Substitutions in a helical minibinder against the ribonuclease VapC

The target was the ribonuclease VapC from an unclassified member of the Acidobacteriota; the sequence used may be one domain of it. VapC proteins are the toxin halves of bacterial toxin-antitoxin pairs. Every structure and every outcome described here was computed, and none was measured at the bench.

Target sequence: MIAVDTSVWVSALRGRSDAIAATLKSLLDADEVVLPLPVRLELMAGVARSQRAALRRALTGLPVVFPTEETWAIVEGWIEPAASAGFRFGQTDLLIAALASEVDALVWSLDTDFQQLESLEFVRRYDTGVTPAPHVG

The binder was a helical minibinder of 93 residues.

Starting design: GEAEFQERLREFRDLFESLMEQFREAAAKAGGEEGRKALIALLRTIKTEMEIVARLIRKAGKRAGFSEEQLAEFAELVEEYLRQIDEKIAELQ

The two are predicted to dock like this:
């Protein structure tokens, strides 16, 4: 199972990388994608009003990982090890990592913070070797 | 049931119309060769979004217990919309 982070969804949906979109479609076809609740919320917040109903309905097709008291206990337990290693992660990144770890999912993200979270063994990454094409603007 | 299925179809149609409205607004402002290339890129982005959302809706429909006939009807709508996008791309090439 792969927990697909917001950065990957946005890259695919905004046409920023054909390779990322193709991999995401393949993972969807294989029923390998899980949706952390924070990612669902970020996706819903980021779409135009006219598209929100369709997206909300579509995302019900994925298994959602909901935070519990145990999830937050994991996040709290990570604060001291992260600080000792010299990192201050965003609350949302810690929560996504904790949710993924609870269901033994790999995280697919374009955010380099997940490399650091993996180096602390908080989460394992899904590494396709795919990077976004350089933006030519 | 059938009412829920028809609502899901309507939401998908509304998504397509919303995305194609964005294309039409861009087309009204586009000019020259660079404008033509930008419109083709926009249509490809719309096509990719439709392909991803259609996969999600098919999954949602299966989880909701939609019949094979309902899922086939949805697939036909998806194919029709993707074909329309491809036709627009071909017209601009």
């Amino acid at each position: 199972m792969i927990a697909v982070d917001t950065s990957v969804w946005v890259s695919a949906l905004r046409g920023r990388s054909d390779a990322i979109a193709a991999t995401l479609k393949s993972l969807l076809d294989a029923d390998e994608v899980v949706l952390p609740l924070p990612v669902r919320l970020e996706l819903m917040a980021g779409v135009a009003r006219s598209q929100r109903a369709a997206l909300r309905r579509a995302l019900t097709g994925l298994p959602v990982v909901f935070p519990t008291e145990e999830t937050w206990a994991i996040v709290e337990g990570w604060i001291e090890p992260a600080a000792s290693a010299g990192f201050r992660f965003g609350q949302t990144d810690l929560l996504i990592a904790a949710l993924a770890s609870e269901v033994d999912a790999l995280v697919w993200s374009l955010d380099t913070d997940f490399q650091q979270l993996e180096s602390l063994e908080f989460v394992r990454r899904y590494d396709t070797g795919v990077t976004p094409a350089p933006h030519v603007g | 049931g059938e009412a829920e299925f028809q609502e899901r179809l309507r939401e998908f149609r509304d998504l397509f119309e919303s995305l194609m409205e964005q294309f039409r607004e861009a087309a009204a402002k586009a000019g020259g060769e660079e404008g033509r290339k930008a419109l083709i890129a926009l249509l490809r982005t719309i096509k990719t979004e439709m392909e991803i959302v259609a996969r999600l809706i098919r999954k949602a429909g299966k989880r909701a217990g939609f019949s094979e006939e309902q899922l086939a009807e949805f697939a036909e709508l998806v194919e029709e919309y993707l074909r329309q996008i491809d036709e627009k791309i071909a017209e601009l090439q």

In the predicted complex, its first two helices lay against the target. On helix 1, E7 and E11 formed salt bridges with the target's R57, while R8 packed on that same arginine despite its like charge. Further along, L15 packed on the target's Q51 and A54, and S18 hydrogen-bonded to S50. Helix 2 carried the larger share. Its I52 and L56 covered a greasy patch that included the target's A12, L13, W9 and L28, and I57 packed on A58. Around them, E51 paired with K25, R55 with D29 and K59 with D31, and R63 hydrogen-bonded to the backbone of T60. In each round, substitutions were made in the best design so far, called the running best.

1. The E49V mutant should, by prediction, bind the target just as the running best did, which in this round was the starting design. E49 sits on helix 2, where it packed on the target's L13. V49 packed on the same leucine, though nearby I52 lost its contact with A12. A plausible reading is that L13 accepts valine as readily as the carbon chain of a glutamate. The substitution was not carried forward.

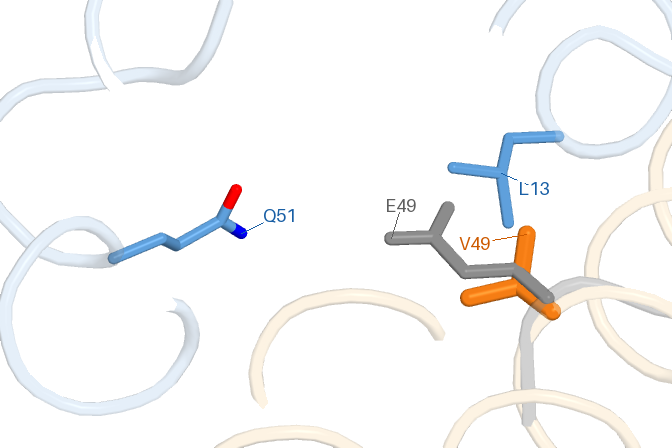
Close-up of E49V, with the old side chain in gray, the new one in orange and the target's L13 and Q51 in blue. These views use one predicted model apiece and draw its polar contacts as dashes; only those that persist from model to model count as bonds in the text.

2. The predicted outcome of E51L for engagement of the target was a large loss. E51, on helix 2, had formed a salt bridge with the target's K25. Leucine has no charge with which to answer a lysine, and this probably counted against it. The model did not settle on a trustworthy placement for the variant, so its new contacts cannot be read. The starting design remained the running best.

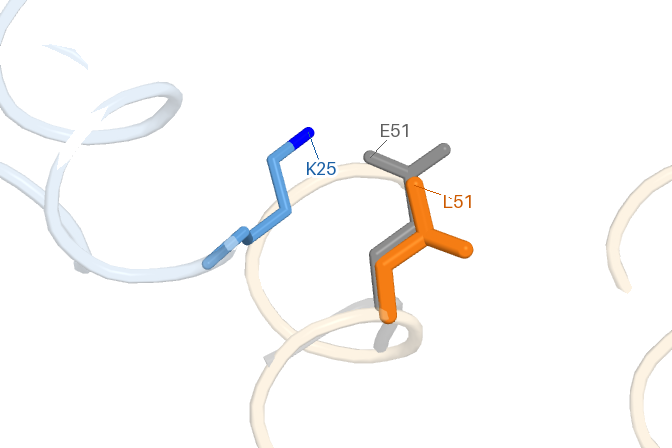
Close-up of E51L, with the variant laid onto the earlier design's pose and the target's K25 drawn.

3. Once R63Y was in the sequence, affinity was predicted to be much lower. R63 lies towards the end of helix 2, where its side chain hydrogen-bonded to the backbone of the target's T60 and packed on the target's G61. Tyrosine is also polar at its tip, but it is shorter and carries no positive charge, so it may not have replaced what the arginine did. Again the predicted complex was too uncertain for its contacts to be described. R63 was kept.

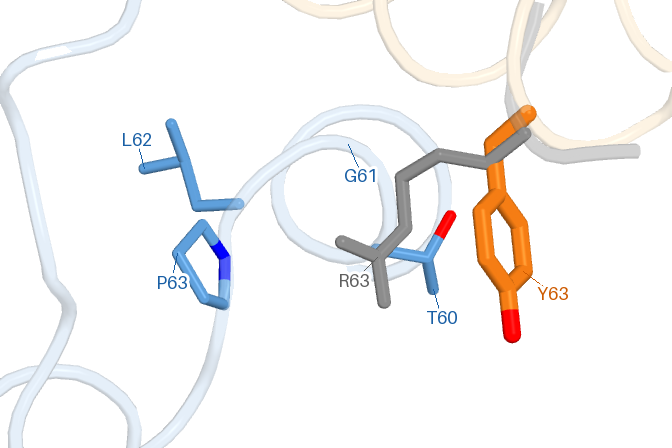
Close-up of R63Y, with the target's T60, G61, L62 and P63 drawn.

4. L19E appeared to have no effect on predicted binding to the target. L19 is on helix 1, at the margin of the interface, and made only slight contact with the target's Q51. E19 did no more. Some neighboring contacts disappeared, namely L15 on Q51, the hydrogen bond from S18 to S50, and I57 on A58, yet the prediction did not fall. The likeliest reason is that a side chain so lightly engaged has little to lose when its character changes. The running best stayed as it was.

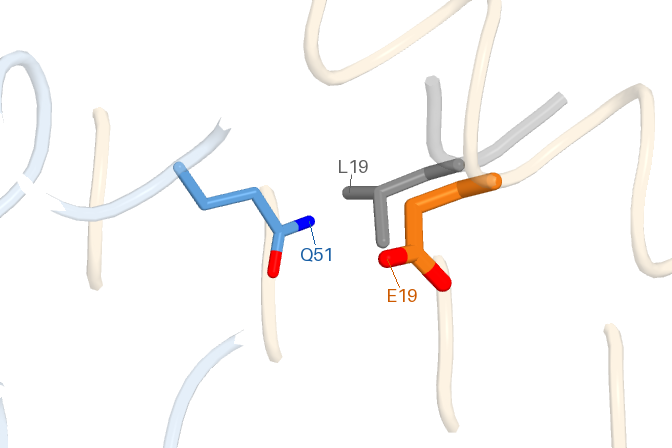
Close-up of L19E, with the target's Q51 drawn.

5. If you make R55L/L56Y in this binder, predicted binding to the target goes down sharply. Both residues are on helix 2. R55 had packed on the target's K25, L28 and D29, with a salt bridge to D29; L56 had packed on W9, L28, A58 and L62. The pair removed a charge and put a bulkier, partly polar ring into a greasy contact, and that second change may have been hard to accommodate. Since the two were made together, neither can be singled out, and the variant's own pose was not predicted with confidence. Neither was retained.

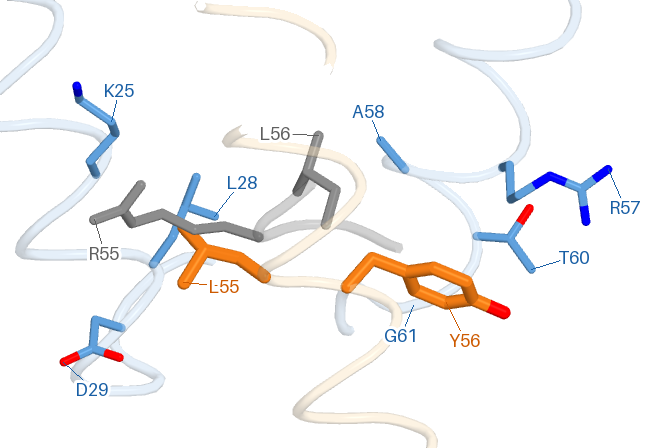
Close-up of R55L/L56Y, with the target's K25, L28, D29, R57, A58, T60 and G61 drawn.

6. As a variant of the running best, R63T was predicted to be a much weaker binder of the target. This was a second substitution at the position near the end of helix 2 that reached T60 and G61. T63 kept no lasting contact with the target. Threonine can hydrogen-bond, but it is far shorter than arginine, and it was probably too short to reach. R63 was kept once more.

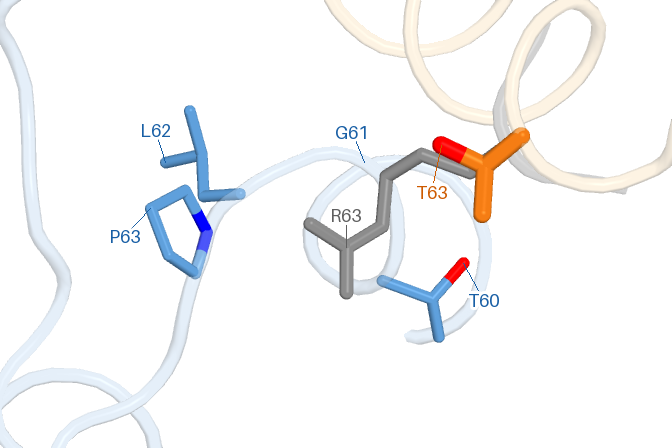
Close-up of R63T, with the target's T60, G61, L62 and P63 drawn.

7. The I52H mutant should, by prediction, bind the target far less avidly than the running best. I52, in the middle of helix 2, had packed on the target's A12, L13 and the carbon chain of K25. With histidine there, the binder was predicted in a different pose, in which H52 packed on T92 instead. Histidine is more polar than isoleucine and so suits a greasy patch poorly, which may be why the original arrangement was not held. The starting design was still the running best.

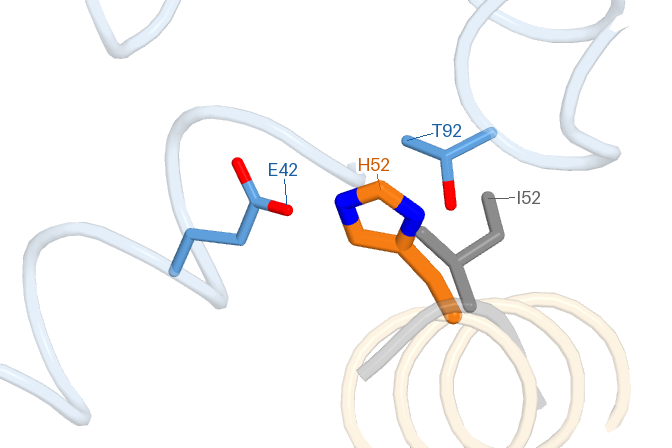
Close-up of I52H, with the old binder laid onto the new pose and the target's E42 and T92 drawn.

8. The predicted outcome of R8Q/R55I for engagement of the target was an improvement. On helix 1, R8 had packed on the target's R57 with like charges close together; Q8 kept the packing without the charge. On helix 2, I55 gave up the salt bridge with D29 but still packed on K25 and L28. Nearby, E11 exchanged its packing on R57 for packing on A53, and A60 came to rest on R57. Relief of the repulsion at R57 is a reasonable explanation, but the two substitutions were not tested apart. Both were carried forward, and this design became the running best.

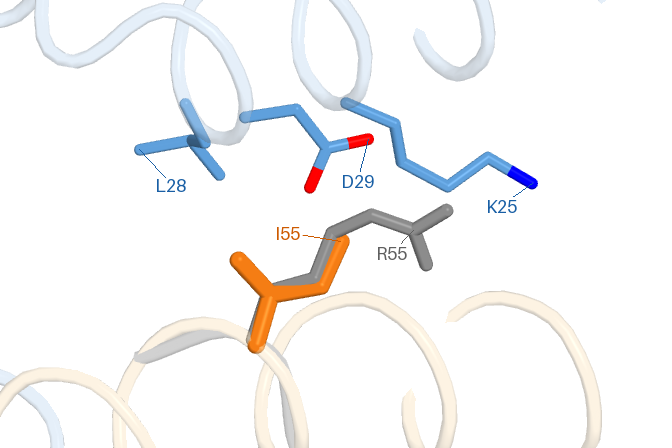
Close-up of R55I, with the target's K25, L28 and D29 drawn.

9. Once Q8F was in the sequence, affinity was predicted to be unchanged. Position 8, on helix 1, packed on the target's R57 as glutamine and did so again as phenylalanine. Around it, E7 gained a salt bridge with R57 and E11 packed on that arginine, while A60 let go of it. An aromatic ring can lie comfortably against an arginine, which may be why it served as well as the glutamine. Q8 stayed in the running best.

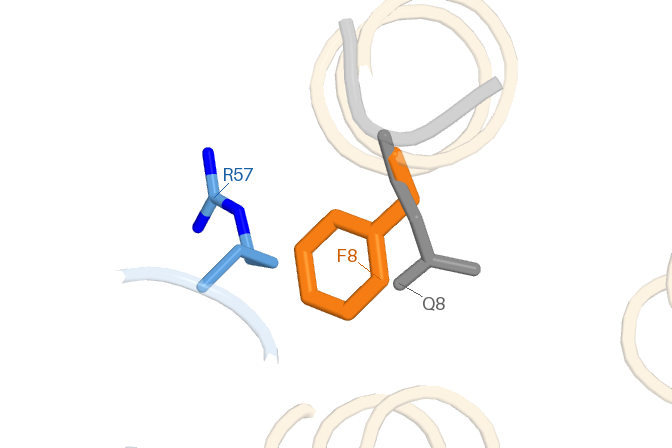
Close-up of Q8F, with the target's R57 drawn.

10. Q8D/K59F appeared to impair predicted binding to the target severely. D8, on helix 1, still packed on the target's R57 and added a salt bridge with it. On helix 2, K59 had hydrogen-bonded to the backbone of L28, packed on L28 and G61, and paired with D31; F59 packed on D29, D31 and G61 but could form neither polar link. R63 also lost its hydrogen bond to the backbone of T60. The contacts cast more suspicion on the loss of the lysine's charge than on D8, though the joint test cannot prove it. Neither substitution was kept.

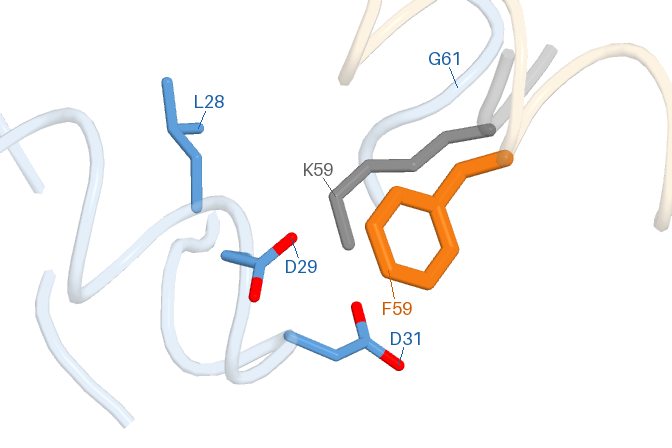
Close-up of K59F, with the target's L28, D29, D31 and G61 drawn.

11. If you make R63F in this binder, predicted binding to the target goes down by a large margin. The arginine's hydrogen bond to the backbone of T60 and its packing on the target's G61 both vanished, and F63 found no lasting contact of its own. I52 also lost A12, K59 lost its packing on L28, and A60 lost R57. Phenylalanine offers size but no hydrogen-bonding group, which probably explains much of the fall. The running best still carried R63.

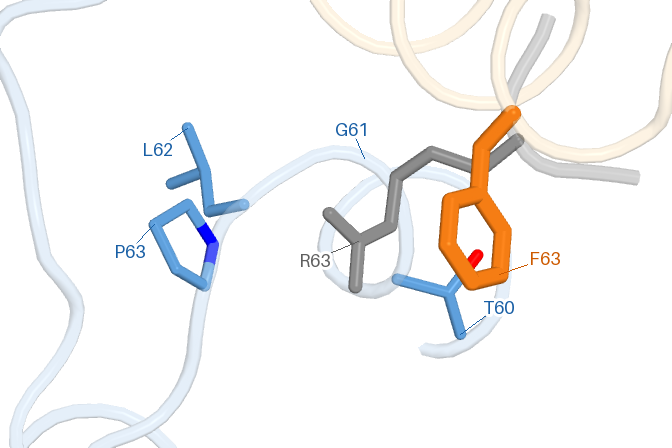
Close-up of R63F, with the target's T60, G61, L62 and P63 drawn.

12. As a variant of the running best, I57M was predicted to be a stronger binder of the target. I57, on helix 2, had packed only on the target's A58. M57 packed on A54, R57 and A58, and E11 regained its packing on R57. Methionine is as greasy as this spot seems to require, and its longer, more flexible side chain may be what let it touch more of the surface. I57M was carried forward, joining R8Q and R55I in the running best.

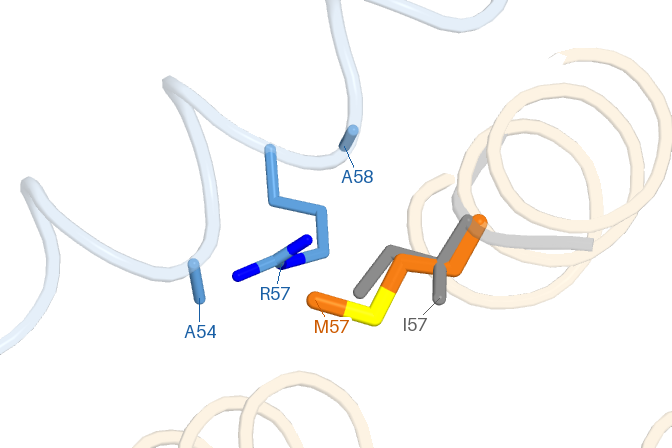
Close-up of I57M, with the target's A54, R57 and A58 drawn.

13. The Q8F/K37E mutant should, by prediction, bind the target just as the running best did. F8 packed on the target's R57, as Q8 had. K37, near the start of helix 2, had no lasting contact with the target, and E37 had none either. M57 lost its packing on A54, without visible cost to the prediction. The reversal of charge at position 37 probably mattered little because it took place away from the interface. Neither substitution was adopted.

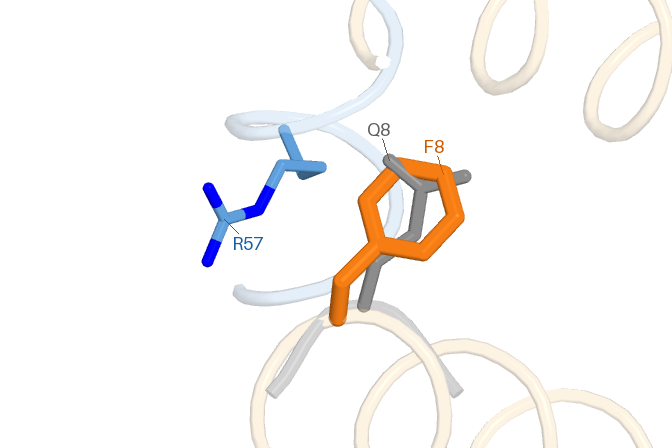
Close-up of Q8F, with the target's R57 drawn.

14. The predicted outcome of S18D/E49V for engagement of the target was no change. S18, on helix 1, hydrogen-bonded to the target's S50 and Q51 in the running best, and D18 did the same. On helix 2, V49 packed on L13 just as E49 had, and I52 again lost A12. Serine and aspartate can both hydrogen-bond to polar neighbors, which would explain why the exchange was tolerated. The running best kept S18 and E49.

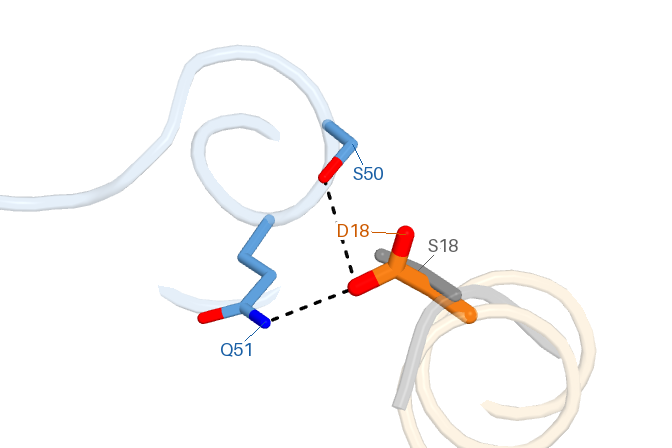
Close-up of S18D, with the target's S50 and Q51 drawn.

15. Once Q22G/A60D was in the sequence, affinity was predicted to be much lower. Q22, on helix 1, had only grazed the target's Q51, and G22 lost even that. A60, on helix 2, had lightly touched R57, A58, T60 and G61; D60 formed a salt bridge with R57 and packed on T60. Meanwhile I52 lost A12, and R63 lost its packing on the target's G61. These contacts do not account for so large a fall. Glycine tends to loosen helices, which is one possible cause, but the pair was not separated. Both were dropped.

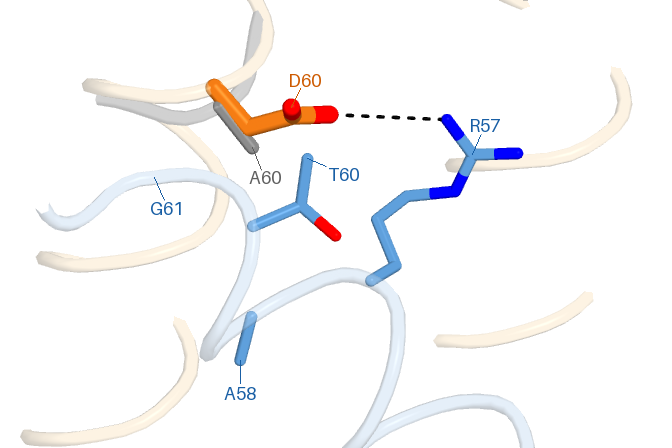
Close-up of A60D, with the target's R57, A58, T60 and G61 drawn.

16. E7D/T45S appeared to have no effect on predicted binding to the target. On helix 1, E7 made only light contact with the target's R57 in the running best, and so did D7. On helix 2, T45 had packed on R14 and G15, whereas S45 touched L13, R14 and G15 only lightly. Both exchanges preserved the chemical character of the side chain, acid for acid and hydroxyl for hydroxyl, which probably explains the even result. Neither was carried forward.

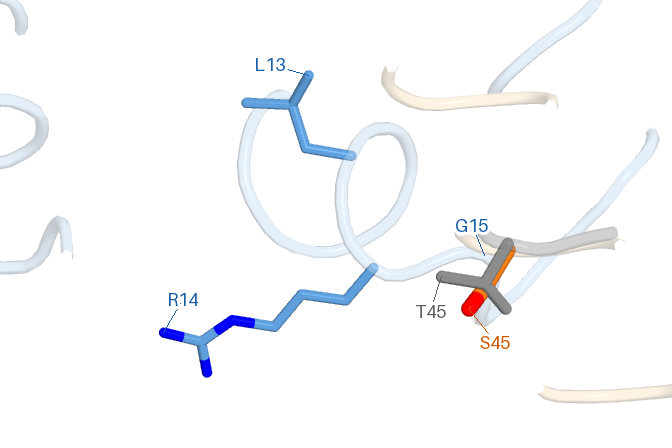
Close-up of T45S, with the target's L13, R14 and G15 drawn.

The best design overall was therefore the starting sequence with R8Q, R55I and I57M, and it was predicted to bind far better than the start.

Final design: GEAEFQEQLREFRDLFESLMEQFREAAAKAGGEEGRKALIALLRTIKTEMEIVAILMRKAGKRAGFSEEQLAEFAELVEEYLRQIDEKIAELQ

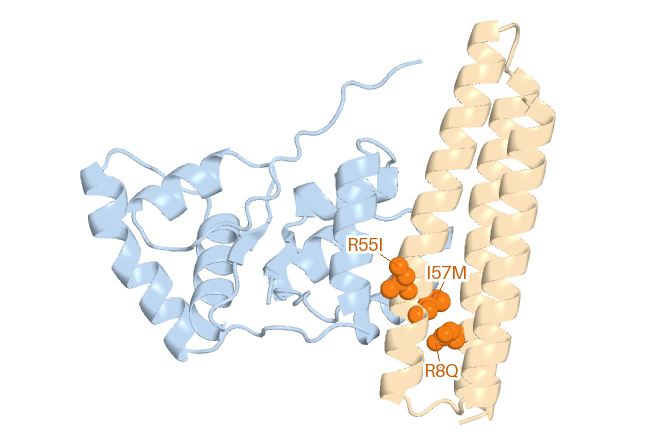
The whole final complex, with the target in pale blue, the binder in pale orange and the side chains that differ from the start shown as orange spheres.

What this target wants from a binder, as far as the predictions go, is a greasy strip on helix 2 framed by well-placed charges. Position 52 should stay greasy, against A12, L13 and K25; histidine there was predicted to be very costly. Leucine at 56 fills the patch around W9, L28, A58 and L62, and tyrosine is best avoided, although it was tried only alongside R55L. Methionine was favored over isoleucine at 57. Isoleucine at 55 belongs to the improved design, but its share of the gain remains unknown.

Of the charged positions, 51 needs an acid to meet K25, and 63 needs arginine to reach the backbone of T60, since tyrosine, threonine and phenylalanine all failed badly in prediction. Lysine at 59, which meets D31 and the backbone of L28, is probably worth keeping. Against the target's R57, the predictions favor acids at 4 and 11 and an uncharged side chain at 8, where glutamine and phenylalanine served equally well. Positions 7, 18, 19, 45 and 49 tolerated the exchanges tried, some of them only in pairs, and leave room for other design needs. Changes at 22 and 60 call for caution, at least in combination.